Designing a small protein binder against an Hcy-binding domain-containing protein

Our target today is an Hcy-binding domain-containing protein from a marine sediment metagenome, and the sequence shown may be one domain of it. The binder is a single chain of 64 residues. Every structure here is computed, and every effect on binding is read from how a structure prediction model scores the interface; nothing has been measured, so whether any design really binds is unknown.

The target sequence: MIKDNNINKIKLLDIIDKKILVSDGAMGTTLLSAGISEYPDSLNIDNNHIGKIIDIHLSYLEAGSDIIQTNTFGSTPIKLKSFKLENETKKINENAVNAAKEAVSIYRSRSGDEKPIFIAILFF
The starting design: MEKLTLFIGKKDGDVYEVVEAYRVPKEKAREIAKEILEKLDDPDYRAALSREKLPLYGGKEKIN

Predicted complex (target, then binder):
Amino acid sequence: MIKDNNINKIKLLDIIDKKILVSDGAMGTTLLSAGISEYPDSLNIDNNHIGKIIDIHLSYLEAGSDIIQTNTFGSTPIKLKSFKLENETKKINENAVNAAKEAVSIYRSRSGDEKPIFIAILFF
Amino acid sequence: MEKLTLFIGKKDGDVYEVVEAYRVPKEKAREIAKEILEKLDDPDYRAALSREKLPLYGGKEKIN
């Protein structure tokens, strides 16, 4: 008996060939334009700036992005040492992912859009 | 020859977290995606194709 794996694969590939608007490799430039002068990685530990990160993700989702990218560029212990944050690597990365998930939650609540959304984590 | 980025994401609540990415020829992208998903045999995984590299731009890509 042939199982219905083709239907599941069609669902898993249903966003193939979609145009994807990515939140950026330029999150730092976007944050600077909004008046935030700190490097993006340090913002993931500061509760005063998490809301701005969420709003940036949300703006890309509202523009039609299917993939958003965390602001975790350079969030390794070695790079964070230059900002005296090397012991916060886990918290910074977790906060960045949670900010992206919160933006998705807000977006779905506002739009009712249930499309698959991917979160890409930058690694080095 | 045009290449696409093939993302493999695993469901994590209300989103798919990208766990793997591949640069694949456009002509073979669907075939490669099907093969990967068949081996995983796990409905929590999904694939996406993109013309853009940006989600992993500046990062390291994994190539099988």

Let me show you how the starting design sits. Its second strand lies along a target strand: binder Y16 and V18 pair backbone to backbone with target I117 and I119, while their side chains cover P116, F118 and A120. Binder V15 faces K101, V104 and I119. At one edge, binder D12 and D14 form salt bridges with target K101 and R108. The binder's first helix and third strand cover a greasy target helix and the loop after it: R30 and L49 on I16, K34 on L13, L37 on L12, R46 on L12 and F118, A48 on F118, and S50 on I20. F7 rests on I67. Each round changes the parent sequence, and a variant replaces the parent only if it is predicted to bind better.

1. In the first round the mutations are Y16F, E17N, R46K and A47V. In the parent sequence, Y16 covers target P116 and F118 and pairs with I117 and I119, R46 lies on L12 and F118, and E17 and A47 make only glancing contacts. The combination is predicted to bind worse, so the parent stays. The model does not place this variant with confidence, which leaves no new contacts to read. With four changes at once, the loss can't be pinned on any of them.

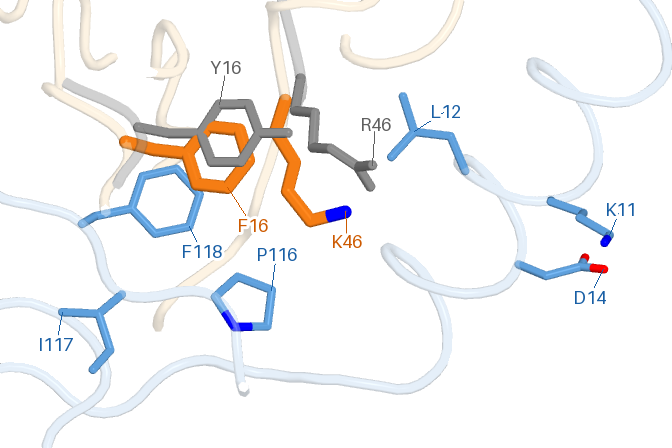
Binder mutations Y16F and R46K near target L12, P116 and F118, with old side chains in gray, new ones in orange and target residues in blue. The close-ups each come from a single predicted structure, whose polar contacts are dashed; some don't hold up in repeat predictions, and the text doesn't count them.

2. Next comes a single mutation, Y57P, in a loop near the end of the binder. Y57 has no steady contact with the target. The change is predicted to stabilize the complex, and P57 is carried forward. The proline doesn't touch the target either; the pose shifts, and R46 lets go of target L12. The contacts don't explain the gain.

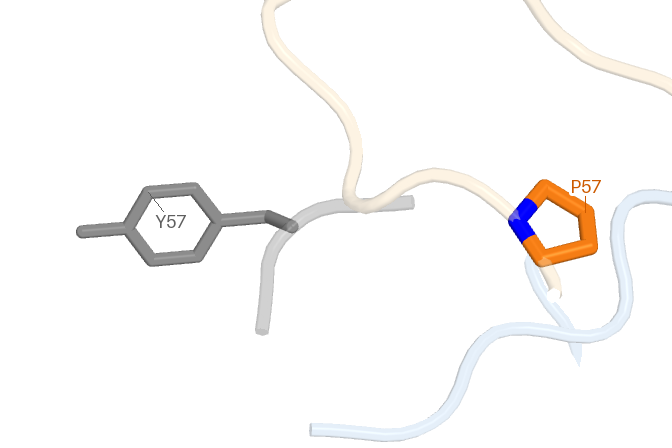
Binder mutation Y57P, with the old binder laid onto the new pose and no target residue close enough to be drawn.

3. Round three is E38T, late in the first helix, where the glutamate makes no steady contact. On its own, this mutation is predicted to be damaging, and E38 stays in the parent sequence. T38 finds no steady partner on the target, so again the contacts give no reason.

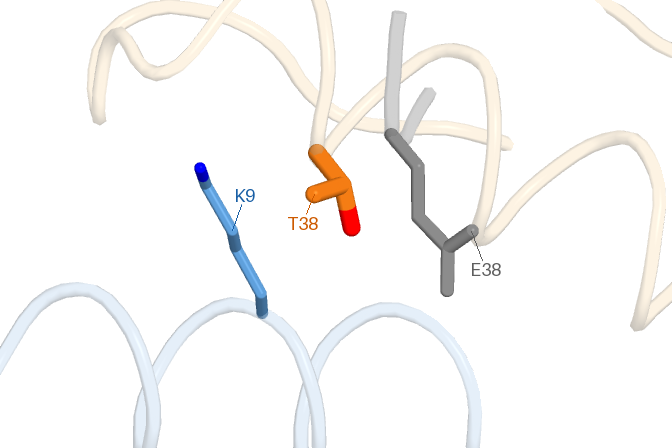
Binder mutation E38T, with target K9 drawn.

4. Now four together: D41N, A48S, L49I and E52S. Of the old residues, A48 sits on target F118, L49 grazes I20, and D41 and E52 have no steady contact. The set is predicted to bind worse and is dropped. Curiously, the new pose looks busier: S48 reaches L21 and F118, I49 covers I20 and pairs with L21 and S23, S52 meets G25, and K34 gains a salt bridge with D17. E17 does lose I121, but that hardly settles it. A longer list of contacts is not, by itself, a better predicted interface.

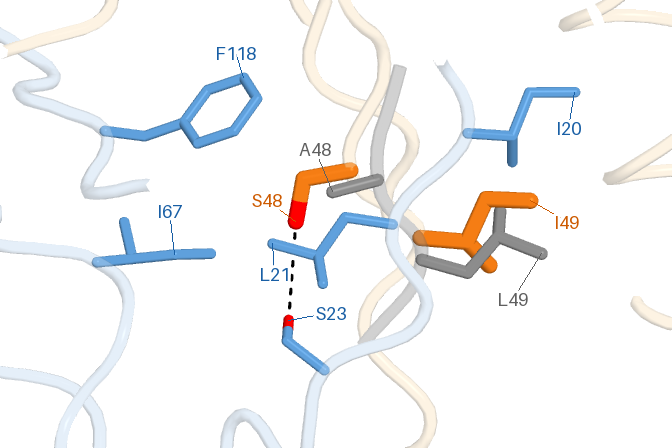
Binder mutations L49I and A48S near target I20, L21, S23 and F118, with the old binder laid onto the new pose.

5. This round brings D14Q, R46F, L54T and P55W. In the parent sequence, D14 lies against target R108 and its backbone hydrogen-bonds to it, R46 covers P116 and F118, L54 covers Q69 and L122, and P55 meets F124. Together the changes are predicted to destabilize the complex by a large margin, and the parent stands. No reliable pose comes back. One likely contributor is D14Q, which removes a negative charge beside a positive arginine, but the round doesn't isolate it.

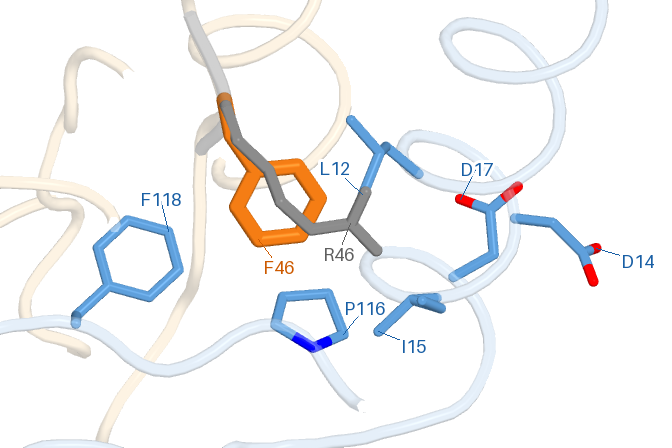
Binder mutation R46F near target L12, P116 and F118.

6. The next set is V15I, L37T, R46F and L54Y. V15 sits against target K101, V104 and I119; R46 and L54 hold the contacts just described; L37 has no steady contact in this parent. Predicted binding is far worse, and nothing is kept. The model is again unsure of the pose. L54Y may contribute by bringing a polar hydroxyl toward greasy L122, though three other changes came with it.

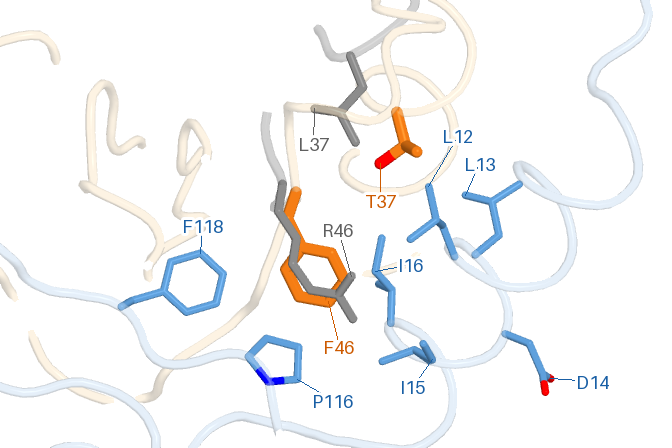
Binder mutations R46F and L37T near target L12, L13, I16, P116 and F118.

7. Here the mutations are V15P, Y16R, R30Y and A47L. V15 and Y16 belong to the strand that runs along the target, with Y16 pairing with I117 and I119; R30 grazes I16 and D17, and A47 grazes I15 and F118. This variant is predicted to be strongly damaging, and the parent sequence is unchanged. No pose can be trusted. Proline lacks the backbone hydrogen that strands use for pairing, so V15P is a plausible culprit, but not a proven one.

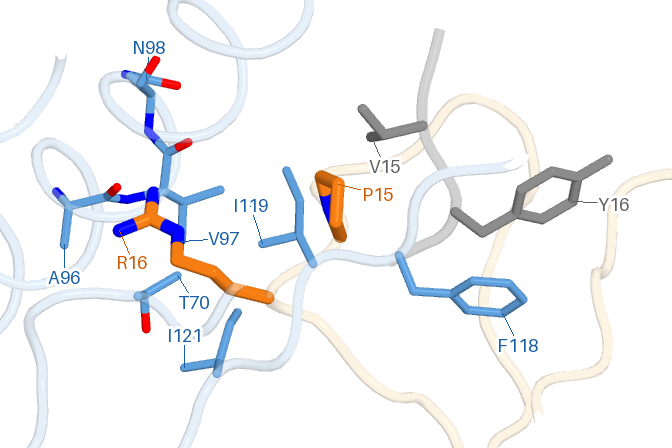
Binder mutations Y16R and V15P near target F118, I119 and I121, with the variant laid onto the earlier design's pose.

8. Round eight combines E38T, R46M and L54F. E38 has no steady contact, R46 lies on target P116 and F118, and L54 on Q69 and L122. The trio is predicted to be advantageous and becomes the new parent sequence. M46 keeps P116 and F118 and adds K19; F54 keeps Q69 and L122 and adds M27 and A120; T38 just grazes I16. Elsewhere F7 reaches M27, and R30 and A33 reach I20, while E17 loses I121. The larger, greasy phenylalanine probably helps by covering more surface. E38T looked harmful alone, so its presence here earns it no credit.

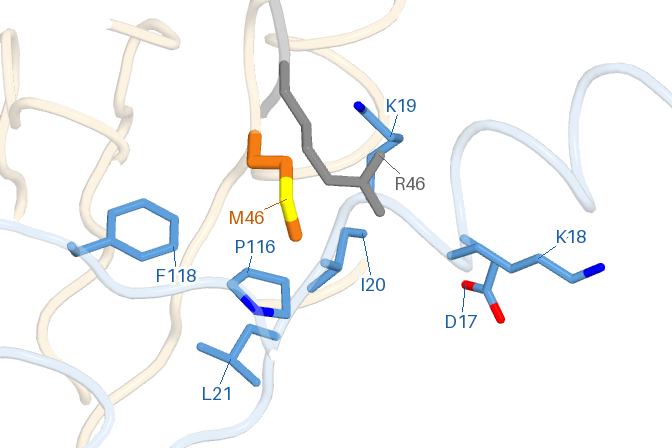
Binder mutation R46M near target K19, P116 and F118.

9. On this new parent we try D14N, A47G, L49Q and E52Y. D14 holds target R108, A47 pairs with K19 and L21 and touches I20, L49 covers I20 and pairs with L21 and S23, and E52 lies on A26 and M27. The group is predicted to bind worse and is not kept. N14 keeps its backbone hydrogen bond to R108, and Q49 gains a side-chain hydrogen bond to the backbone of I16, but G47 loses its pairing and F7 loses M27. Glycine's flexibility may suit a strand poorly, though the round can't single it out.

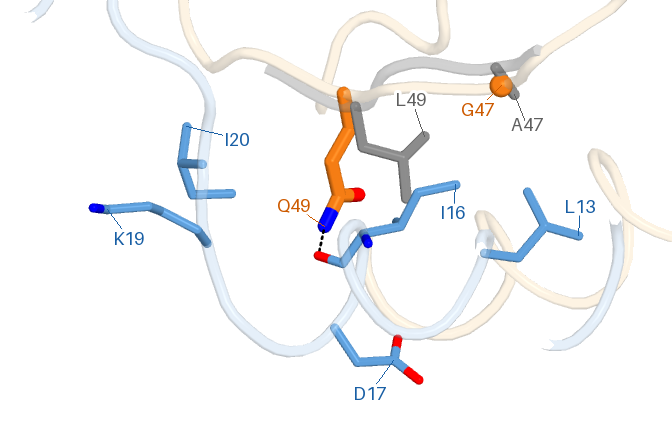
Binder mutations L49Q and A47G near target I16, K19 and I20, with the old binder laid onto the new pose.

10. A single mutation now: A33K, on the first helix, where the small alanine rests on target I20. The lysine is predicted to destabilize the complex severely, and A33 stays. K33 has no steady contact, and the binder settles in a different pose. The likely reason is size and charge: a long, positive side chain replaces a small one against a greasy residue. Because nothing else changed, this result belongs to the mutation.

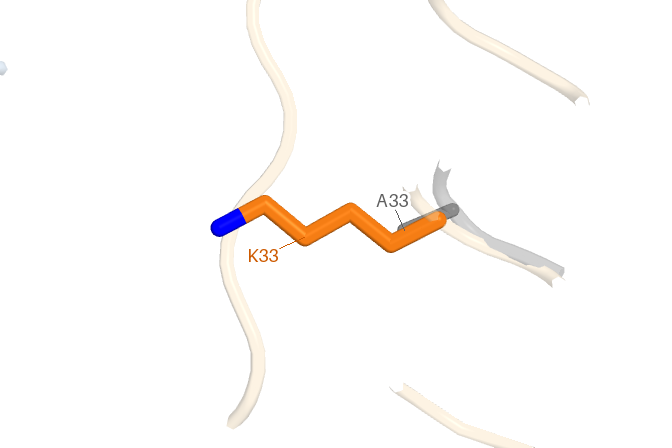
Binder mutation A33K, with the old binder laid onto the new pose and no target residue close enough to be drawn.

11. Another single change, E52D, in the loop after the third strand, where E52 lies against target A26 and M27. It is predicted to be tolerated, with binding about the same, so the parent sequence keeps E52. D52 stays on M27 and its side chain hydrogen-bonds to that residue's backbone, while A26 is lost. The negative charge is preserved, which may be why so little changes.

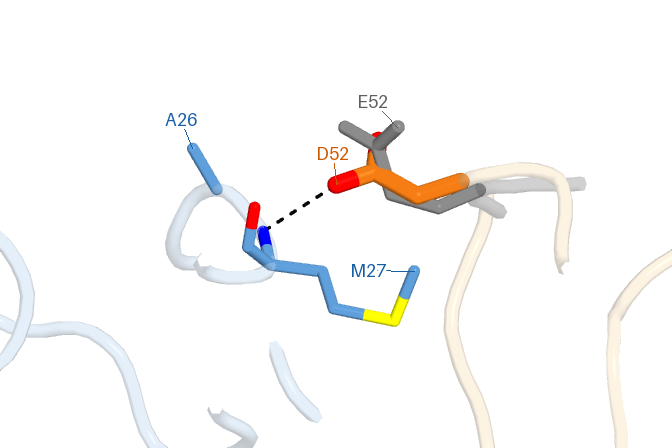
Binder mutation E52D near target A26 and M27.

12. Four mutations follow: F7W, R30K, M46P and F54Y. F7 covers target M27 and I67; R30 has a salt bridge with D17 and touches I20; M46 lies on K19, P116 and F118; F54 covers M27, Q69, A120 and L122. The combination is predicted to be heavily damaging, and the parent remains. The model offers no dependable pose. M46P puts a proline into a strand, a likely source of trouble, but the other three changes may share the blame.

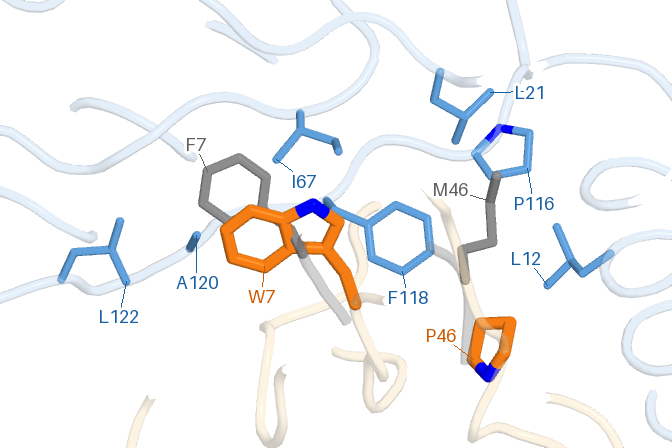
Binder mutations M46P and F7W near target L12, I67, P116 and F118.

13. Now P43D, E52D and P57Y. P43's backbone hydrogen-bonds to target K19, E52 lies on A26 and M27, and P57 touches nothing steadily. Predicted binding drops far below the parent's, and the set is discarded. D43 finds no steady contact, D52 turns to S23, and Y57 reaches F123, while F7 loses M27 and both R30 and A33 lose I20. E52D was neutral alone, so the harm more likely comes from the other two changes or from the combination.

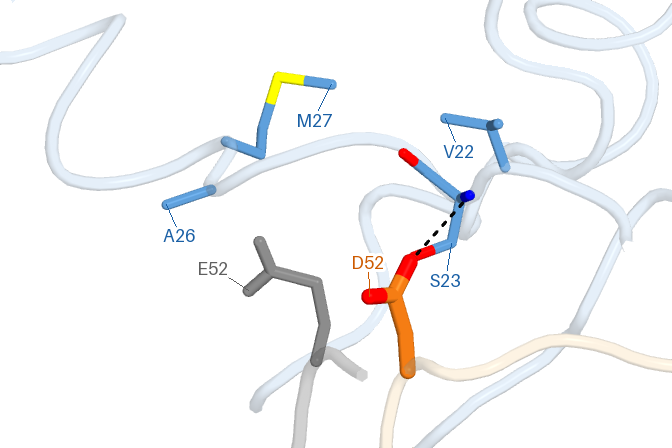
Binder mutation E52D near target S23, A26 and M27.

14. Position 43 again, this time alone: P43N, replacing the proline whose backbone hydrogen-bonds to target K19. The asparagine is predicted to bind worse, and P43 is retained. N43 hydrogen-bonds to N5 instead, M46 gains L12, and E17 regains I121, but F7 loses M27, V18 loses I119 and R30 loses I20. The new polar contact probably doesn't repay those losses.

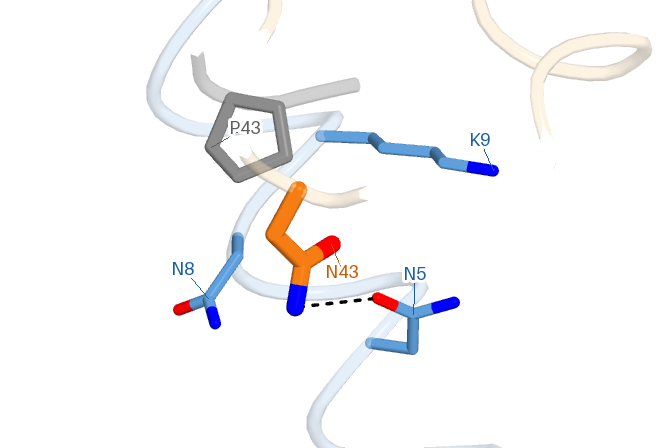
Binder mutation P43N near target N5, N8 and K9.

15. This round has V18M, T38Y, A47D and L49V. V18 covers target F118, I119 and A120 and pairs with I119; T38 grazes I16; A47 pairs with K19 and L21 and touches I20; L49 covers I20 and pairs with L21 and S23. Together they are predicted to be severely damaging, and none is carried forward. M18 and V49 keep part of their contacts, Y38 only grazes N6, and D47 loses its pairing. A charge at 47, close to greasy I20, is a reasonable suspect, but it was not tested alone.

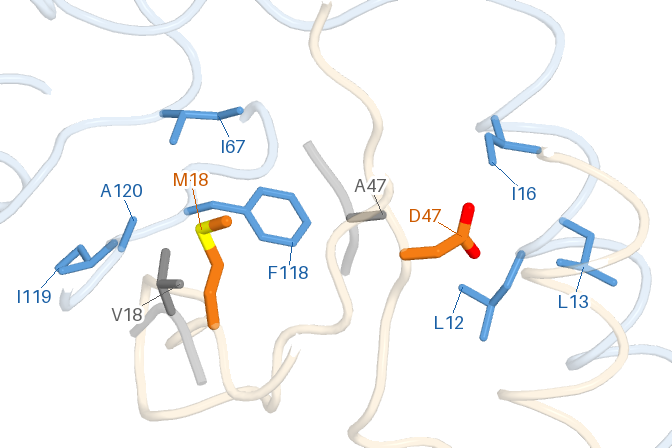
Binder mutations V18M and A47D near target L12, I16, F118, I119 and A120.

16. The mutations here are F7L, P43D, Y45L and P57Y. F7 covers target M27 and I67, P43's backbone hydrogen-bonds to K19, Y45 grazes K19, and P57 has no steady contact. This set is predicted to bind better than the parent sequence, and it is carried forward. L7 keeps I67, D43 meets N8 and forms a salt bridge with K9, L45 grazes L12, and the Y57 side chain hydrogen-bonds to the backbone of I121. Opposite charges at D43 and K9 probably help. Yet P43D and P57Y also appeared in round thirteen, which did badly, so their value seems to depend on what accompanies them.

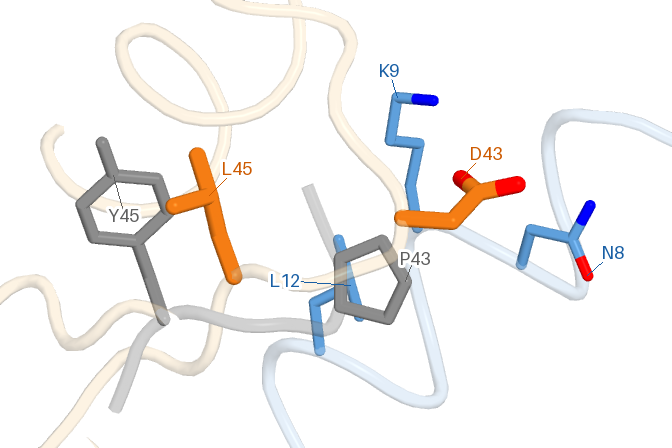
Binder mutations P43D and Y45L near target N8, K9 and L12.

That last variant is the best design of the run, predicted to bind far better than the starting one, with a confidently modelled interface. Compared with the start it carries F7L, E38T, P43D, Y45L, R46M and L54F; position 57 has gone from tyrosine to proline and back.

The final design: MEKLTLLIGKKDGDVYEVVEAYRVPKEKAREIAKEILTKLDDDDLMAALSREKFPLYGGKEKIN

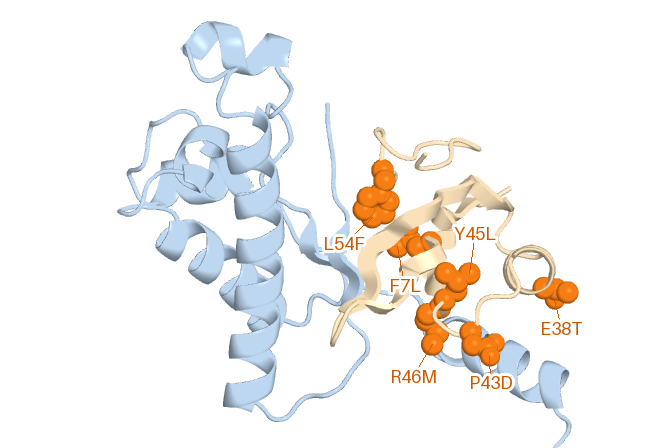
The whole final complex, with the target in pale blue, the binder in pale orange and the side chains that differ from the start as orange spheres.

So what does this target want from a binder? The predictions favor a strand laid along target I117 and I119, with greasy or aromatic side chains over P116, F118 and A120. Binder V15, Y16 and V18 fill that role in the final design, and every set of changes touching them scored worse, although none was tested alone.

The greasy helix and loop, from target L12 to L21, favor a close, mostly nonpolar fit. Position 33 should stay small; A33K is the clearest single warning we have. Methionine at 46 came in with a favorable set, while lysine, phenylalanine and proline there appeared only in unfavorable ones. Alanine at 47 and leucine at 49 outlasted every replacement, always in mixed company. At 54, phenylalanine arrived with a gain, whereas threonine and tyrosine came with losses; a large, purely greasy side chain looks like the safer choice beside target A120 and L122.

Around the rim, charge should answer charge: in the final model, binder D12 meets target K101, D14 meets R108, R30 meets D17, and D41 and D43 meet K9. Aspartate at 43 remains a conditional recommendation, since it appeared in one good set and one bad one. Position 57 is just as dependent on context, and position 52 accepts either acid when changed alone. What the predictions advise against is a long charged side chain at 33, proline within the pairing strands, and judging a design by how many contacts it gains.